# Substitutions in a nanobody against a nuclease domain protein

The target is a Phage-Barnase-EndoU-ColicinE5/D-RelE like nuclease 3 domain-containing protein.

Target sequence: MLMRPKRIISHEFESIFNGNIILDYDIEQKLNNKHKVYKEDLLDVISDPYLIVMRATQKSPINTSRITSSGIVYEILCESESNRVMFVVGRLFKDGNLFIITAYWANNSLAAFYYQESEALRNE

Starting nanobody, numbered sequentially along the chain: QVQLVESGGGLVQAGGSLRLSCAASGRTFSILSMGWFRQAQGKEREFVATIRVSSGRTYYTNSVKGRFTISRDDATNTVYLQMNSLKPEDTAIYYCAAILEILDPEEFQIIFKLYWGQGTQVTVSS

Folding the sequences together gives this model.
């Protein structure tokens, strides 16, 4: 069977997300050191009107039921201020707060996916 | 930590123009971006435009590109939305929004927190 990533149109995410982003200091240090993603880059999650948001798969090692029992893990693609595509993984809680798990700059394949999918939103 | 007050809404004929203003007060030093959302009756609130304070970079939803312009006056902490070529579909309550950086050293966290104004009505008659 062909597995397809489940595309969650930003409607579900937007109906819960309150705009607040929570970034632990140790995660910030990891993002800076490993991925060269800085805290101001994360503002693009709020500012990009053409976010591509997907749920993590239920059975992946990254998205176990025990880890996600208090929130939903989303994979988010957004265009940064520098015209690079950023991949963000965050846990969205019912209160609407988004806790950042990781973020990194998309490779060419993932960036192409972002532009392909966001083009439909840009033309609505 | 901030208060956002919109003004400039009203009734205008299709094809007309309006300029919305949003003045920020309080802890305005912490503002990272400001923007506008709108909500038509019976619909969800939708993004319109935003401006990043540090870079001045702007973002617009497609339906307003070329017609609306967001700008900011640093001296007065005021953001503007110049709305030209207005259409009946632009009728909505327009909300100012701001994102602030808040440090929570007790939890070892950085919080980007979104604040809202009270809204101003824009009505575009045909």

All structures and outcomes here are predictions from a structural model, plausible but not verified by measurement.

1. The first substitution is p.Phe112Leu in the nanobody's CDR3, where phenylalanine pairs backbones with target Ile21 and rests against Ile21, Lys39 and Leu43. Predicted binding is stronger, and this variant becomes the parent sequence. Leucine keeps only the Ile21 contacts, while binder Arg52 gains a hydrogen bond to the backbone of target Glu40. The smaller side chain may let the surrounding interface settle better.

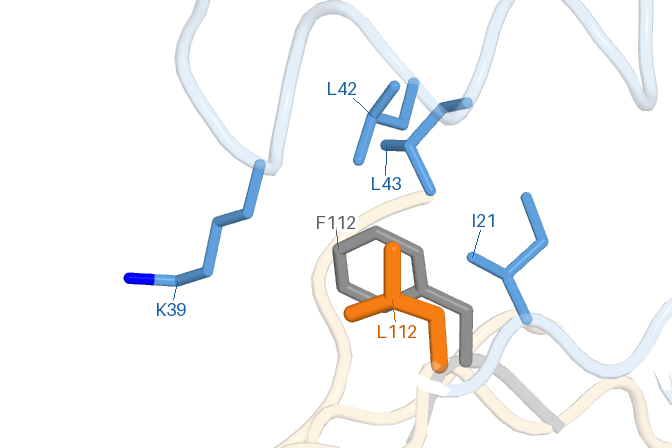
The p.Phe112Leu site, with the old side chain gray, the new one orange, and target Ile21, Lys39, Leu42 and Leu43 blue. Only one of the repeated predictions is pictured each time, with dashes for its possible hydrogen bonds; the text follows the consensus of the predictions, so the two can differ.

2. In CDR3, p.Gln109Phe replaces a glutamine that touches target Ile22 and hydrogen-bonds to Asp24. The modelled interface deteriorates sharply. Phenylalanine touches both residues but cannot form that bond, and binder Phe108 and Ile110 lose their packing against target Tyr25. The aspartate probably needs a polar partner.

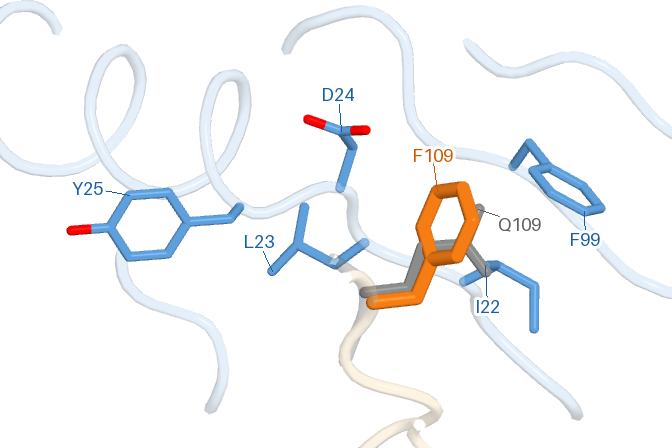
The p.Gln109Phe site beside target Ile22, Asp24 and Tyr25.

3. This round combines p.Pro105Met, p.Ile111Phe and p.Leu114Ser in CDR3. Pro105 grazes target Tyr25, Ile111 lies against target Ile22, and Leu114 covers target Gly19. The set is expected to hurt. Methionine and phenylalanine make similar contacts to before, while serine trades packing for a hydrogen bond to the Gly19 backbone. Lost hydrophobic contact may be the cost, although no substitution is isolated.

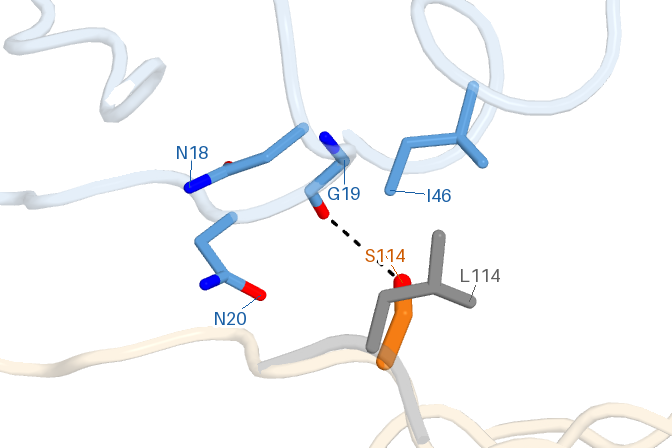
The p.Leu114Ser site with target Asn18, Gly19, Asn20 and Ile46.

4. Next come p.Glu101Gly, p.Leu112Phe and p.Leu114Ile in CDR3. Glu101 forms a salt bridge with target Lys39, and the leucines touch target Ile21 and Gly19, respectively. Predicted binding is much weaker. Glycine loses the bridge, isoleucine preserves the existing contacts, and phenylalanine reaches further across the target helix. The missing charge pair and the reversal of round 1 probably both contribute.

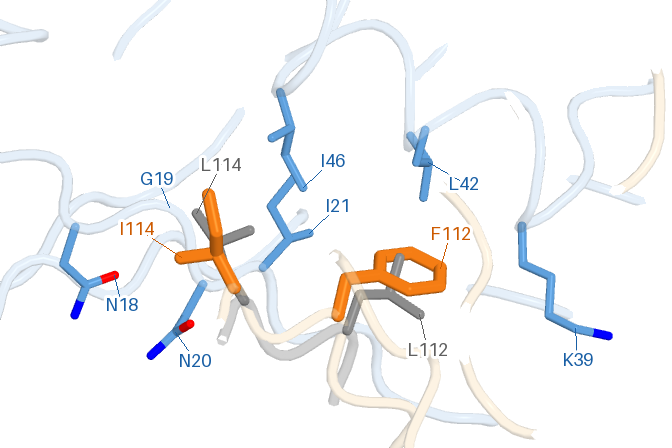
Substitutions p.Leu112Phe and p.Leu114Ile near target Gly19, Ile21, Lys39 and Leu42.

5. The CDR3 substitutions p.Glu101Gln, p.Asp104Thr and p.Lys113Arg change the partner of target Lys39 and two residues that brush target Tyr25 and Asn20. By the model, this variant is far less likely to bind. Threonine stays peripheral, arginine settles against Asn20, and glutamine hydrogen-bonds to Lys39. As in round 4, the salt bridge disappears, suggesting that the charge matters, though neither round tests it alone.

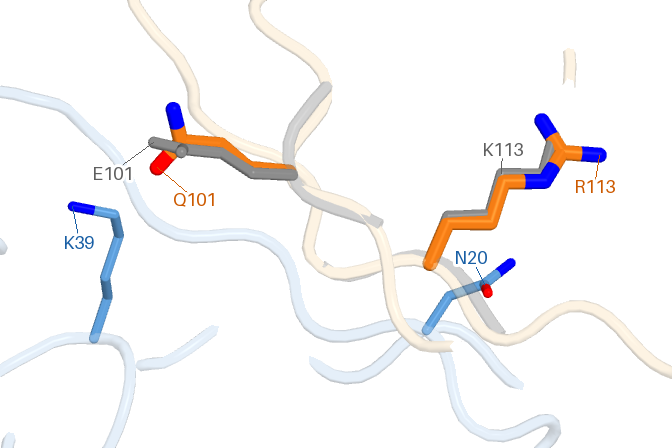
Substitutions p.Glu101Gln and p.Lys113Arg with target Asn20 and Lys39.

6. Here p.Arg57Tyr in CDR2 joins p.Ile99Val and p.Phe108Arg in CDR3. Arg57 forms a salt bridge with target Glu81, Ile99 touches target Leu43 and Ile46, and Phe108 lies against target Tyr25. The modelled interface improves, and all three enter the parent sequence. Tyrosine rests against Glu81, valine keeps the hydrophobic contacts, and Arg108 holds Tyr25 while adding a salt bridge to target Asp26. Binder Tyr59 and Thr61 also gain hydrogen bonds to target Glu79 and Tyr50. The new bridge may help, but this round cannot apportion credit.

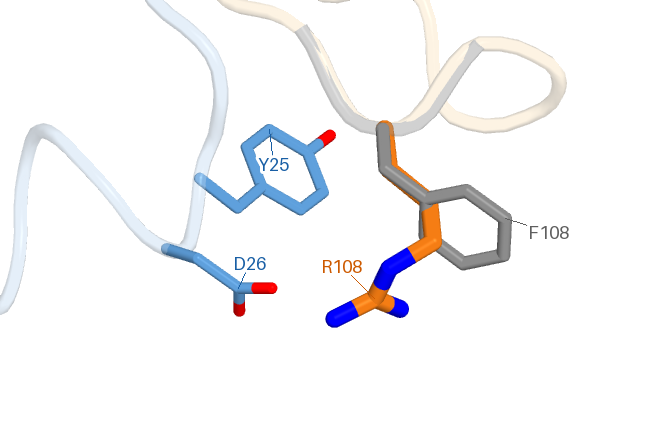
The p.Phe108Arg site with target Tyr25 and Asp26.

7. With p.Arg108Lys, the CDR3 residue touching target Tyr25 and Asp26 changes to another positive side chain. Predicted binding is about the same, and the parent sequence keeps arginine. Lysine retains the Tyr25 contacts without the salt bridge, so that bridge appears dispensable.

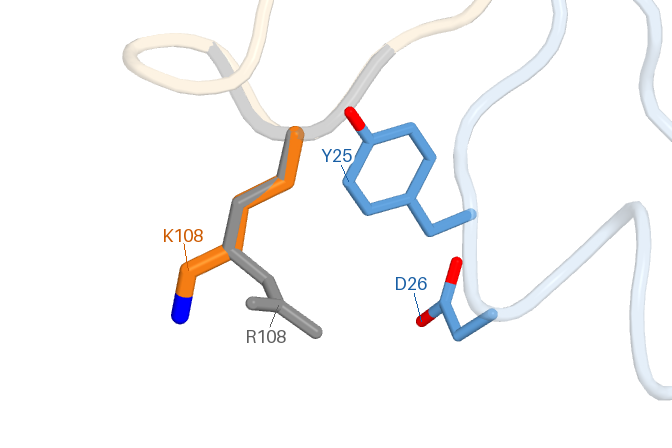
The p.Arg108Lys site with target Tyr25 and Asp26.

8. This round makes p.Arg52Thr and p.Tyr57Asp in CDR2, plus p.Ile111Arg in CDR3. Arg52 forms salt bridges with target Asp41 and Asp44, while Tyr57 and Ile111 touch target Glu81 and Ile22. The combination is computed to be strongly unfavorable. Threonine loses the bridges, aspartate puts negative charge beside Glu81, and Arg111 still touches Ile22. A poorer charge match with this acidic surface is the likely cause.

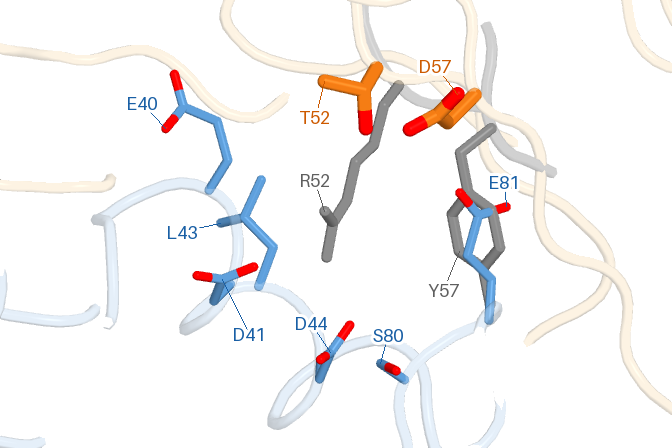
Substitutions p.Arg52Thr and p.Tyr57Asp near target Glu40, Asp41, Asp44 and Glu81.

9. In CDR3, p.Arg108Trp replaces the arginine that contacts target Tyr25 and Asp26. Predicted binding is weaker. Tryptophan keeps the Tyr25 contacts and loses the salt bridge. Since lysine also lacks the bridge without penalty, a flexible, positive side chain probably suits this acidic neighborhood better than a bulky aromatic one.

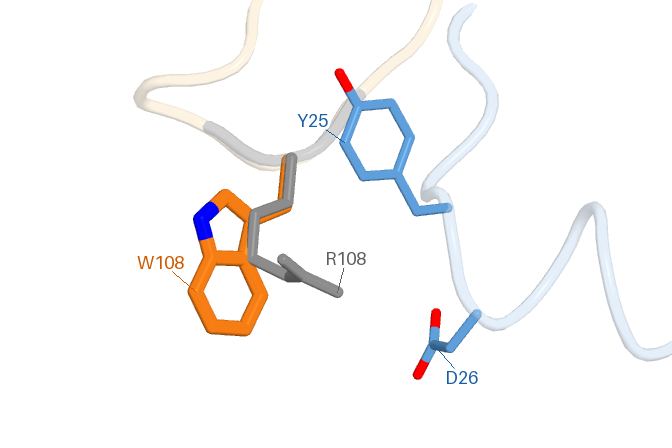
The p.Arg108Trp site with target Tyr25 and Asp26.

10. The substitutions p.Ile110Val, p.Leu112Asp and p.Leu114Ile alter CDR3 residues whose backbones hydrogen-bond to target Leu23, Ile21 and Asn20, respectively. The model makes binding far less likely and cannot place the nanobody reliably. There are no new contacts to interpret, but burying aspartate beside hydrophobic Ile21 would plausibly be costly.

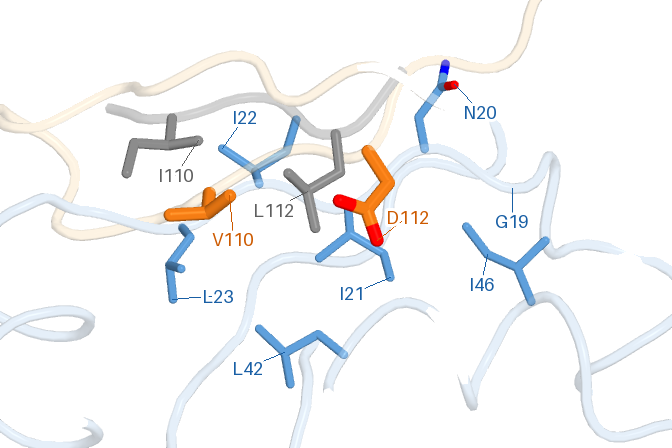
Substitutions p.Ile110Val and p.Leu112Asp overlaid on the earlier design's pose, near target Ile21, Leu23 and Leu42.

11. Here p.Tyr59Val in CDR2 accompanies p.Glu101Trp and p.Leu112Asn in CDR3. Tyr59 touches target Ser47 and hydrogen-bonds to Glu79, while Glu101 and Leu112 engage target Lys39 and Ile21. The modelled interface deteriorates greatly. Valine touches target Pro49 instead, and tryptophan meets Lys39 without a salt bridge. Asparagine bonds to the Lys39 backbone but stops packing against Ile21. Any of these losses could contribute.

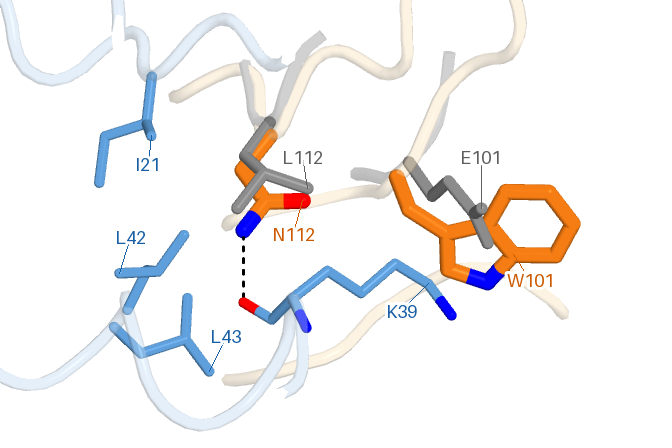
Substitutions p.Leu112Asn and p.Glu101Trp with target Ile21, Lys39, Leu42 and Leu43.

12. Next are p.Arg52Pro and p.Tyr59Gly in CDR2, with p.Val99Phe in CDR3. Arg52 engages target Asp41 and Asp44, Tyr59 meets target Ser47 and Glu79, and Val99 touches target Leu43 and Ile46. Together they are expected to hurt severely, and no dependable binding arrangement emerges. Proline and glycine remove polar groups and may distort CDR2, while phenylalanine may crowd the target helix.

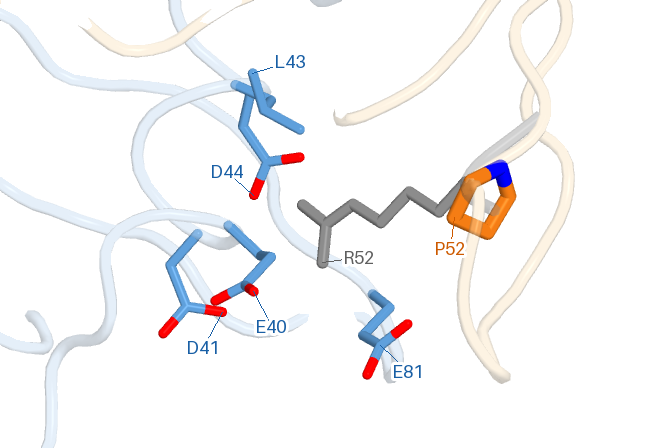
Substitution p.Arg52Pro superimposed on the earlier design's pose, near target Glu40, Asp41 and Asp44.

13. This round brings p.Tyr59Trp in CDR2 together with p.Gln109Trp and p.Leu114Tyr in CDR3. Tyr59 and Gln109 hydrogen-bond to target Glu79 and Asp24, and Leu114 covers target Gly19. Predicted binding is far weaker. The larger rings reach additional target residues, including Pro49, Phe99 and Ile46, but the bonds to Glu79 and Asp24 vanish. Extra packing apparently does not compensate, consistent with round 2.

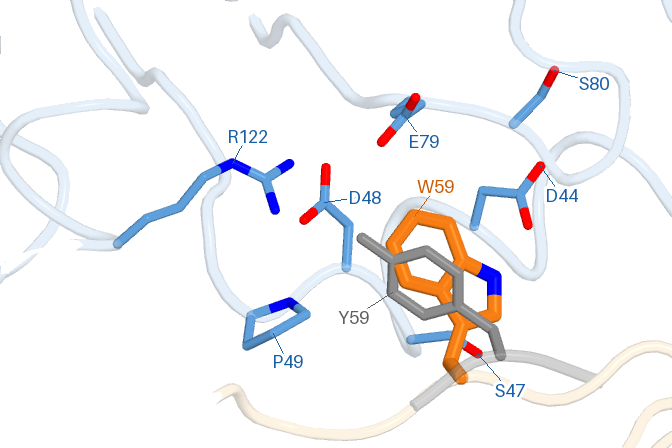
The p.Tyr59Trp site with target Ser47, Asp48, Pro49 and Glu79.

14. Now p.Tyr59Leu in CDR2 joins p.Ile111Ala and p.Lys113Tyr in CDR3. Tyr59 contacts target Ser47 and Glu79, Ile111 rests on target Ile22, and Lys113 skims target Asn20. The set is computed to be highly unfavorable, and the nanobody docks differently. Leu59 and Tyr113 find no consistent partner, and Ala111 only grazes target Ile62. Losing support in both loops may undermine the earlier arrangement.

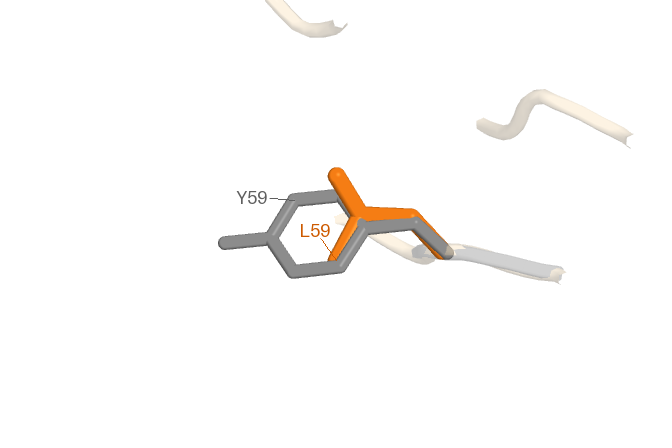
The p.Tyr59Leu site, with the old binder overlaid on the variant's pose.

15. In CDR2, p.Gly56Arg replaces a glycine that has no persistent contact with the target. Predicted binding is essentially unchanged, and glycine stays. Arginine finds no partner either, which probably explains the indifference.

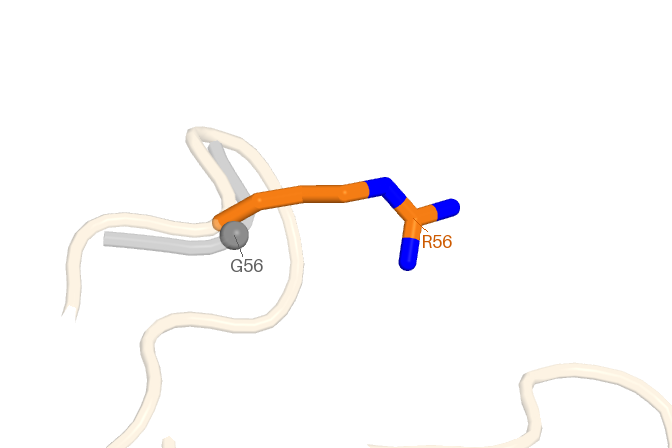
A close-up of the p.Gly56Arg site.

The best design is the parent sequence from round 6, carrying p.Arg57Tyr, p.Ile99Val, p.Phe108Arg and p.Phe112Leu. Its modelled interface is confident, and predicted binding is much stronger than at the start.

Final sequence: QVQLVESGGGLVQAGGSLRLSCAASGRTFSILSMGWFRQAQGKEREFVATIRVSSGYTYYTNSVKGRFTISRDDATNTVYLQMNSLKPEDTAIYYCAAVLEILDPEERQIILKLYWGQGTQVTVSS

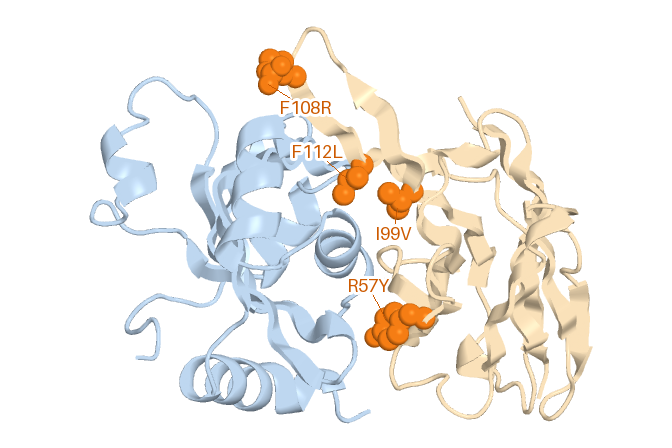
The final complex, with the target pale blue, the nanobody pale orange, and side chains that differ from the start as orange spheres.

The predictions favor a CDR3 that pairs its backbone with the target stretch from Ile21 to Tyr25 through binder positions 108, 110 and 112. Along this loop, they favor arginine or lysine at 108, a hydrogen-bonding glutamine at 109, and aliphatic residues at 110, 111, 112 and 114, with leucine preferred over phenylalanine at 112.

Against the target helix, the favored binder has a small hydrophobic residue at 99, Glu101 facing target Lys39, and Arg52 facing target Asp41 and Asp44. Binder Tyr57 and Tyr59 meet target Glu81 and Glu79, with framework Phe47, Thr61 and Asn62 extending the interface. Apart from those at 108, 109 and 112, these preferences rest on combined substitutions or contacts alone.

The model argues against removing the charges at binder positions 52 and 101, placing an acid at 57 or a polar residue at 112, and trading the hydrogen bonds at 59 and 109 for hydrophobic contact.